# Shaping a nanobody against a CinA domain

The target is a CinA C-terminal domain-containing protein from an unclassified Candidatus Omnitrophota bacterium, and the sequence used here may be just one domain of it. The site consists of neighbouring surface loops and the adjoining parts of helices and strands.

Target sequence: MLKEKKALEILSKRGLTLAIAESCTGGELANRITNIPGSSQVFLLGIIAYSNQAKNRLLKIPKSVIQAKGAVSYETVKLLAVNIAKLSGAAIGMAITGIAGPTGGSKAKPIGTVLIALASDKKAIAQIFHFSGNRLQIKRMASEKALDMLLKFIG

Starting binder, a 126-residue nanobody: DVQLVESGGGLVQAGGSLRLSCAASGFIFDLALMYWGRQAPGKGREWVSGINRNGSRTAYASSVKGRFTISRDNAKNTLYLQMNNLKPEDTALYYCVKPKRNYVGIIPPSEGEAYWGQGTQVTVSS

In silico complex, binder last:
Amino acid sequence: MLKEKKALEILSKRGLTLAIAESCTGGELANRITNIPGSSQVFLLGIIAYSNQAKNRLLKIPKSVIQAKGAVSYETVKLLAVNIAKLSGAAIGMAITGIAGPTGGSKAKPIGTVLIALASDKKAIAQIFHFSGNRLQIKRMASEKALDMLLKFIG
Amino acid sequence: DVQLVESGGGLVQAGGSLRLSCAASGFIFDLALMYWGRQAPGKGREWVSGINRNGSRTAYASSVKGRFTISRDNAKNTLYLQMNNLKPEDTALYYCVKPKRNYVGIIPPSEGEAYWGQGTQVTVSS
Repeated sequence: MLKEKKALEILSKRGLTLAIAESCTGGELANRITNIPGSSQVFLLGIIAYSNQAKNRLLKIPKSVIQAKGAVSYETVKLLAVNIAKLSGAAIGMAITGIAGPTGGSKAKPIGTVLIALASDKKAIAQIFHFSGNRLQIKRMASEKALDMLLKFIG
Repeated sequence: DVQLVESGGGLVQAGGSLRLSCAASGFIFDLALMYWGRQAPGKGREWVSGINRNGSRTAYASSVKGRFTISRDNAKNTLYLQMNNLKPEDTALYYCVKPKRNYVGIIPPSEGEAYWGQGTQVTVSS
């Protein structure tokens, strides 16, 4: 069974709704969710917050947090997850930010660094991942890992 | 900020009808479950009716089922309650209610897990 189908079945059975903020994955995670018929009953909203300005203006991420910690950080990705849930009213918010390459990496945050967060009314979690590969492989692995995290969060 | 402004209350004789409206702002209305609640004098708040995001499913308290009809107009960001065959026991302050979190089913939120409007008074005389 596809991970996205399993996740939607569990969300539906538990009566939970989902919203997603993406950056480096460019909509790939939301696309996988929406490939499953009936996903609109559970999946409320996706935003591709592809710039720092979009994160600030659409998802209310403080400029100071982005300036101090960066867009690819525990602080930023947690706020993205919390705030996409708040904006949409979804029971669960999920966010991904990262560096897919071939440029944009640093010694502290090399290419393939991805932060993924989940938030509900009870808790918010974030995890850092370090993927290897080209741009498209990193995007695909990030989307796949986000589904793994979602399944564990709701499991 | 979430704003819920109720209107349409008033004094009505038993057996009469009223239509309540709730103008909603500060959130994406057509993504929200919406509810009506009420509070009779000297009593706690109780749930009256709920409606899902697209209006395809509704739920009612047993005391109002068959007499009240909840509806919504998502283009106008407005929630409605049509109240027919009103009884003195329907006398209450009626609230528009938005849950803080949207769930798939129409499950009334606990009082602290929702935004409540200021209310509109409905008084049903004998």

All structures and binding effects here are computed, and would need experiments to confirm them. Numbering runs sequentially along each chain, with no antibody scheme.

In the starting model, the binder's CDR3 loop lies across two target segments, Gly15 to Thr17 and Ser88 to Ala91. CDR1 meets target Ser88, while CDR2 reaches target Ser40 and Leu44. Each variant is built on, and compared with, the best design so far: the current lead.

## The starting contacts of the three CDRs

Q: Binder Arg101, in CDR3, hydrogen-bonds to the backbone of target Ala90 and Ala91 and rests against Ala91 and Asp121. Does R101G push predicted affinity up or down?

A: Far down, so the starting design stays. The model finds no reliable bound arrangement. Glycine removes the side chain and loosens the backbone, and either effect could unsettle CDR3.

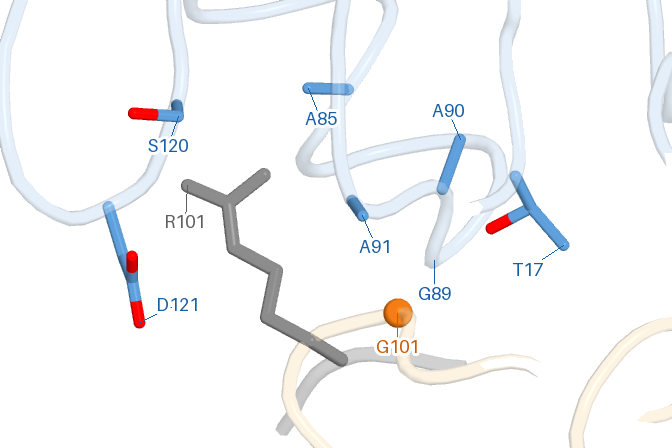
R101G near target Ala90, Ala91 and Asp121, with the old side chain gray, the new residue orange and target residues blue. Throughout, dashed lines are the polar contacts of just the one model drawn; the description keeps to bonds found in a majority of the models.

Q: Binder Leu31, in CDR1, sits against target Ser88. Is L31Q a favourable change for binding?

A: No, it is predicted to be strongly unfavourable and is dropped. The binder can no longer be placed with confidence. A polar amide may be a poor substitute for leucine so near target Leu44 and Leu45.

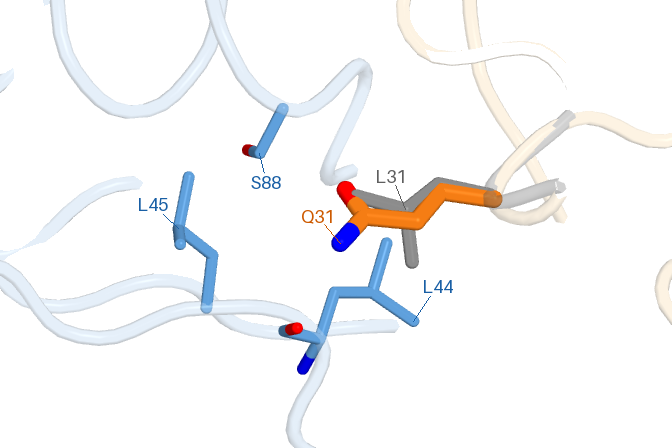
L31Q laid onto the earlier design's pose, beside target Leu44, Leu45 and Ser88.

Q: Binder Arg53, in CDR2, hydrogen-bonds to the backbone of target Ser40 and contacts Leu44. Binder Leu31 meets target Ser88, and binder Arg101 meets target Ala90, Ala91 and Asp121. Which way do L31K, R53K and R101K together shift affinity?

A: Sharply downward in the prediction, with no dependable pose, and none is kept. Lysine preserves arginine's charge but not its hydrogen-bonding geometry, and at 31 it replaces a hydrophobic group. Any of these could be responsible.

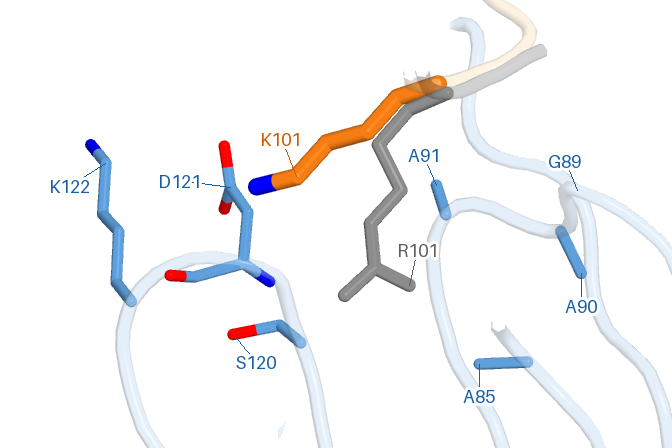
R101K laid onto the earlier design's pose, near target Ala90, Ala91 and Asp121.

## CDR3 along the Gly15 and Gly89 loops

Q: Binder Val104 lies against target Gly15, sharing a backbone-to-backbone hydrogen bond, while binder Gly105 has no lasting contact. If V104I and G105R are made, does binding suffer?

A: No, predicted binding improves, and this variant becomes the current lead. Ile104 keeps the Gly15 contacts and also reaches target Gln41, while Arg105 grazes target Ser12 to Gly15. Elsewhere, binder Leu31 gains target Leu44, binder Tyr103 leaves Gly15, and binder Asn102 loses its side-chain bond to target Gly89. Isoleucine may fill the space better, or replacing glycine may steady the loop, but the effects cannot be separated.

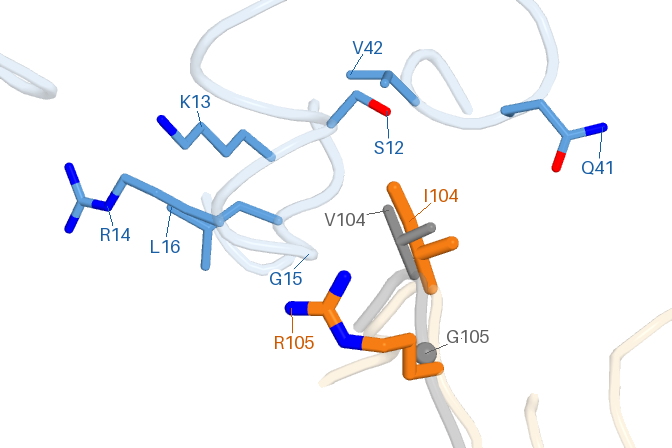
V104I and G105R beside target Ser12 to Leu16 and Gln41.

Q: Binder Asn102 hydrogen-bonds through its backbone to target Thr17 and Gly89. Its side chain bonds to the backbone of target Ser88, and it also leans on Gly89. Does N102S move predicted affinity up or down?

A: Up, and N102S is carried forward. Ser102 keeps the backbone bonds and gives up the other contacts, while binder Leu31 shifts from target Leu44 to Leu45. The contacts alone do not explain the gain, though a smaller side chain may let the loop settle more comfortably.

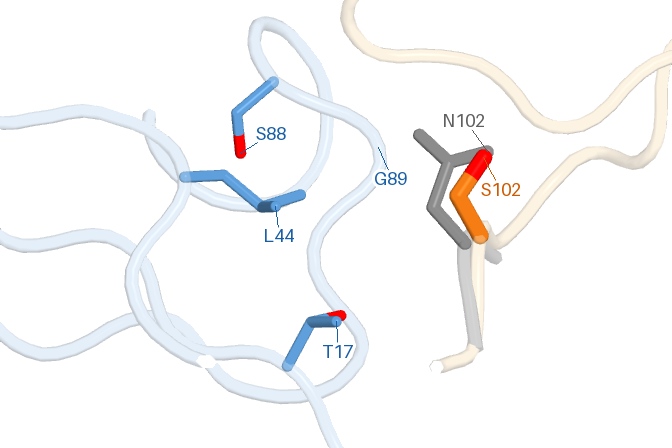
N102S among target Thr17, Leu44, Ser88 and Gly89.

## CDR1 at Leu87, and nearby CDR3

Q: Binder Ile28, in CDR1, contacts target Leu87, and binder Tyr103 rests on target Leu16 and Ala91. Is I28L with Y103V favourable?

A: No, the pair is predicted to be unfavourable and is set aside. Leu28 still meets Leu87, but Val103 only skims target Gly15 and Thr17. Valine is probably too short to replace the ring, although this variant alone cannot assign blame.

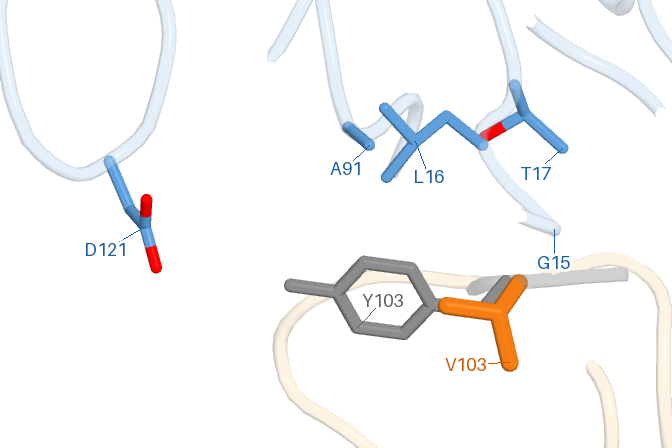
Y103V near target Gly15, Leu16, Thr17 and Ala91.

Q: Binder Lys100, in CDR3, only brushes target Gly89, and binder Ile28 sits against target Leu87. In which direction do I28L and K100H shift affinity?

A: Neither: predicted affinity is about the same, and the current lead stays. Leu28 lightly contacts target Leu45 and Leu87, His100 remains at the fringe of Gly89, and binder Arg101 comes away from target Asp121. These contact changes seem to matter little.

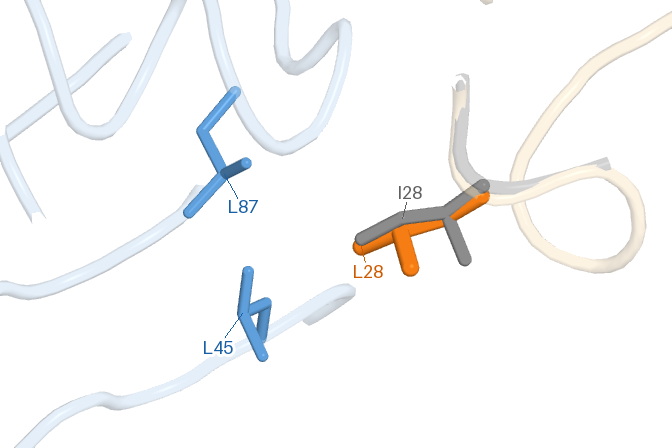
I28L beside target Leu45 and Leu87.

Q: If I28L is made alone, changing only the side chain against target Leu87, does binding suffer?

A: No, it is expected to hold steady, and the mutation is not adopted here. Leu28 grazes target Leu45 and Leu87, binder Arg105 gains a hydrogen bond to the backbone of target Lys13, and binder Leu31 loses Leu45. The two hydrophobic isomers appear interchangeable, which points to Y103V as the cause of the earlier decline.

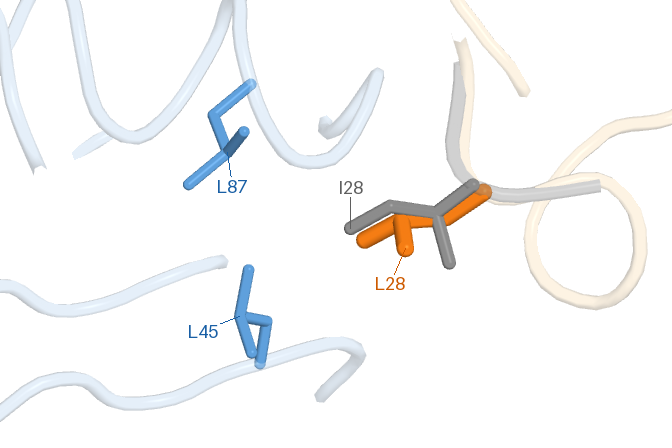
The single mutation I28L, with target Leu45 and Leu87.

Q: Binder Ile104 shares a backbone bond with target Gly15 and nestles against Gly15, Leu16 and Gln41, while binder Ile28 meets target Leu87. Do I28R and I104S push predicted affinity up or down?

A: Down, by a wide margin, and both are discarded. No trustworthy complex emerges. Each mutation puts a polar group where a hydrophobic side chain meets the target, so either or both could be costly.

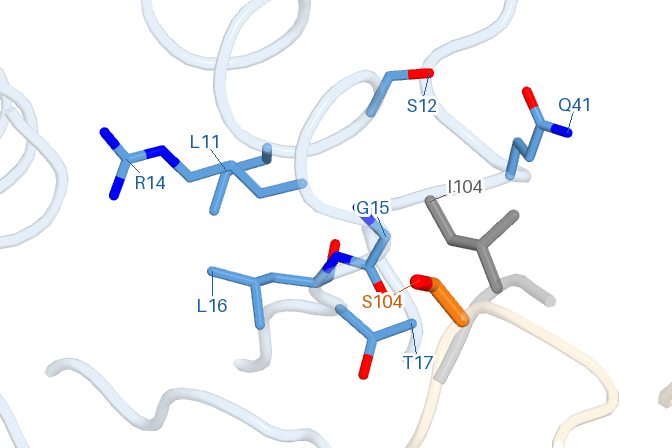
I104S laid onto the earlier design's pose, near target Gly15, Leu16 and Gln41.

## Around Ser88 and Gly89

Q: Binder Lys100 makes only glancing contact with target Gly89. Is K100H alone a favourable change?

A: It is predicted to be neutral, so lysine stays. His100 is just as marginal at Gly89, and binder Leu31 loses touch with target Leu45. A full positive charge at 100 seems unnecessary.

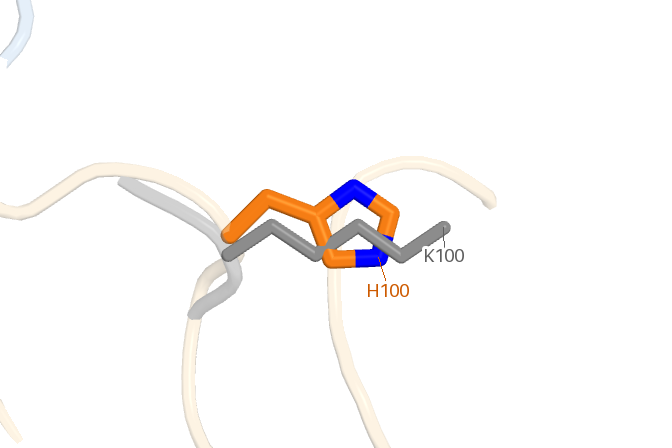
K100H, with no target residue close enough to draw.

Q: Binder Ser102 bonds through its backbone to target Thr17 and Gly89, and binder Lys100 brushes Gly89. Which way do K100R and S102L shift affinity?

A: Steeply downward in the model, and neither is retained. The binder's placement becomes uncertain. Leucine may crowd the close backbone approach at 102, though a cost from arginine cannot be excluded.

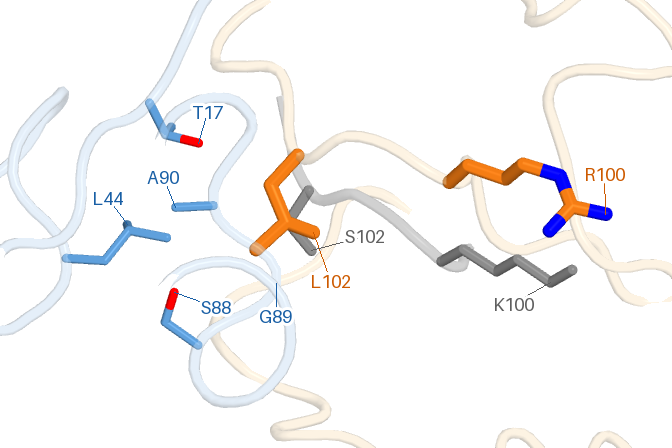
S102L and K100R near target Thr17, Ser88 and Gly89.

Q: Binder Leu31 lies against target Leu45 and Ser88, and binder Ile28 against target Leu87. If I28L and L31W are made, does binding suffer?

A: Yes, predicted binding suffers badly, and the current lead stands. There is no convincing docked structure. Since I28L alone is neutral, the likely problem is tryptophan, which may be too bulky for the space leucine occupies.

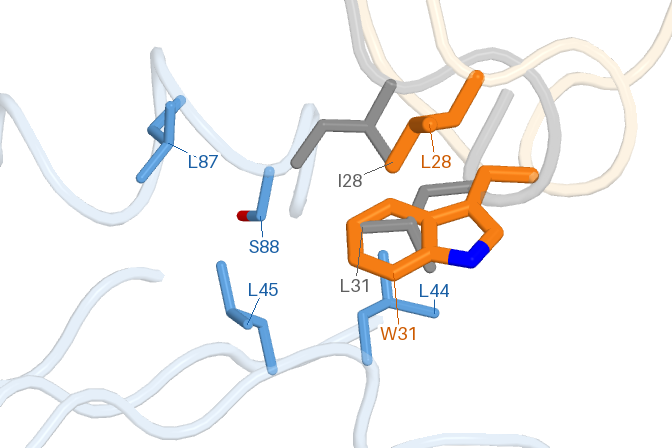
L31W and I28L with target Leu44, Leu45, Leu87 and Ser88.

## The flank and centre of CDR3

Q: Binder Gly112, late in CDR3, has no persistent contact with the target. Does G112S move predicted affinity up or down?

A: Neither direction, it seems, and the current lead is unchanged. Ser112 also stays clear of the target, which probably explains the tolerance. Binder Ile28 and Leu31 lose their respective contacts with target Leu87 and Leu45 at no evident cost.

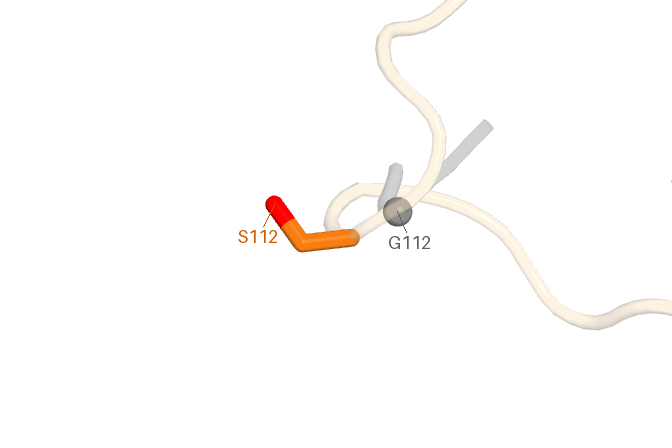
G112S, with no target residue within drawing range.

Q: Binder Arg101 now hydrogen-bonds to the backbone of target Ala90 and leans on Asp121. Binder Ile28 meets target Leu87, and binder Gly112 sits off the interface. Are I28L, R101V and G112S favourable together?

A: Yes, they are predicted to be favourable, and all three enter the current lead. Val101 trades arginine's contacts for a seat against target Ala91, Leu28 meets Leu87, and Ser112 remains clear. The other two mutations are each neutral alone, so R101V is the likeliest contributor, though a joint effect is possible. Compact, branched valine may fit against alanine while restraining the loop as glycine cannot.

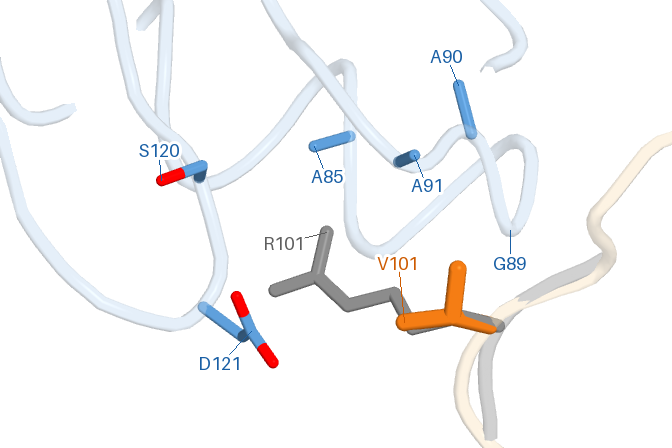
R101V near target Ala90, Ala91 and Asp121.

Q: Binder Leu31 contacts target Ser88, binder Tyr103 covers target Leu16 and Ala91, and binder Ile104 meets target Gly15, Leu16 and Gln41. In which direction do L31W, Y103Q and I104V shift affinity?

A: Downward: predicted affinity drops greatly, and the variant is rejected. The model settles on no clear binding mode. Valine at 104 is tolerated in the starting design, so extra bulk at 31 and the missing ring at 103 are the stronger suspects, though neither is isolated.

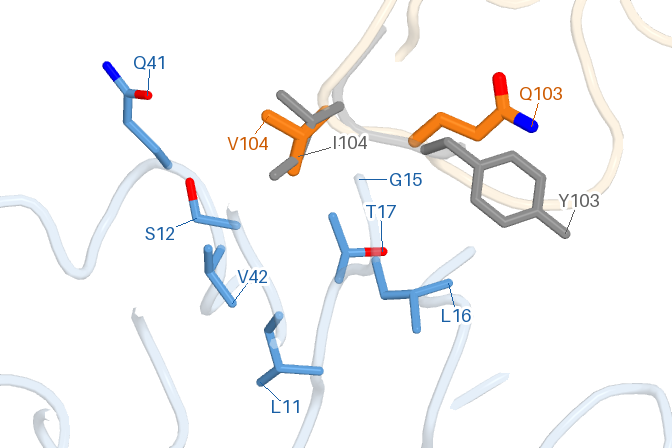
I104V and Y103Q near target Gly15, Leu16, Thr17 and Gln41.

Q: Binder Leu31 meets target Ser88, binder Ser102 bonds to target Thr17 and Gly89, and binder Arg105 skims target Ser12 to Gly15. If L31R, S102D and R105K are made, does binding suffer?

A: Yes, it is predicted to suffer severely, and none is kept. No reliable interface is left to inspect. Charge at a hydrophobic contact, or a carboxylate near backbone carbonyls, could be costly, but the individual effects are unknown.

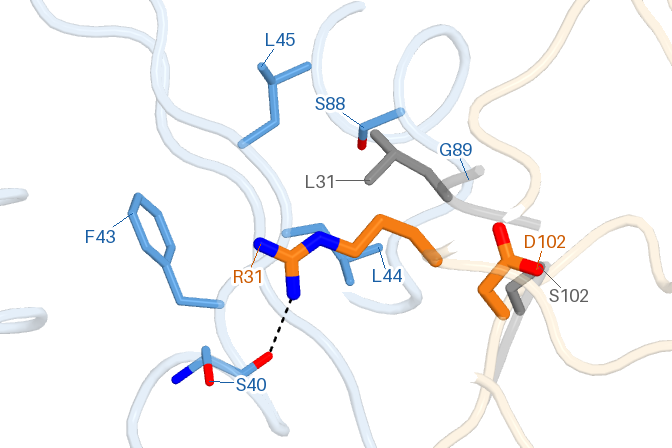
S102D and L31R near target Leu44, Leu45, Ser88 and Gly89.

## The whole interface

The best design carries I28L, R101V, N102S, V104I, G105R and G112S. It is predicted to bind far better than the start, with a confidently modelled interface.

Final sequence: DVQLVESGGGLVQAGGSLRLSCAASGFLFDLALMYWGRQAPGKGREWVSGINRNGSRTAYASSVKGRFTISRDNAKNTLYLQMNNLKPEDTALYYCVKPKVSYIRIIPPSESEAYWGQGTQVTVSS

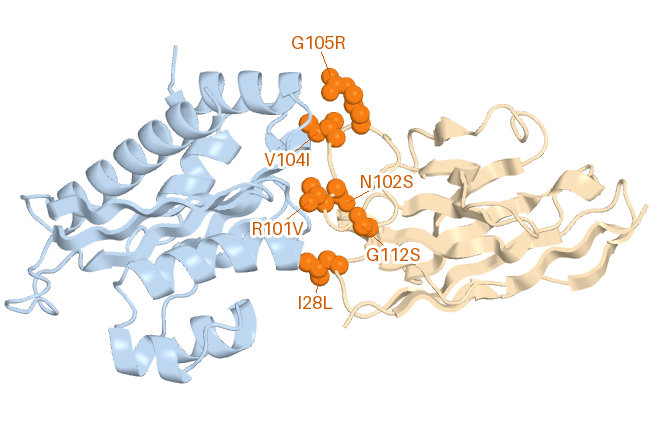
The final complex, with the target pale blue, the binder pale orange and side chains that differ from the start as orange spheres.

The predictions favour a CDR3 held by its backbone, with binder position 102 bonding to target Thr17 and Gly89, and position 104 to target Gly15. Along this stretch they prefer a compact hydrophobic residue at 101 against target Ala91 and a small serine at 102. They also favour tyrosine at 103 over target Leu16 and Ala91, and a branched hydrophobic residue at 104 reaching target Leu16 and Gln41.

In CDR1, the models favour leucine at 31 beside target Ser88, and either leucine or isoleucine at 28 against target Leu87. Binder Arg53 bonds to the backbone of target Ser40 and Gln41 and contacts Leu44, though neither it nor binder Arg105 is tested alone. Binder positions 100 and 112 look more forgiving.

The clearest predicted liabilities are glycine at 101, glutamine or tryptophan at 31, and losing the ring at 103. Less directly, the combined mutations argue against bulk or negative charge at 102, and against polar or charged replacements at 28, 31 and 104.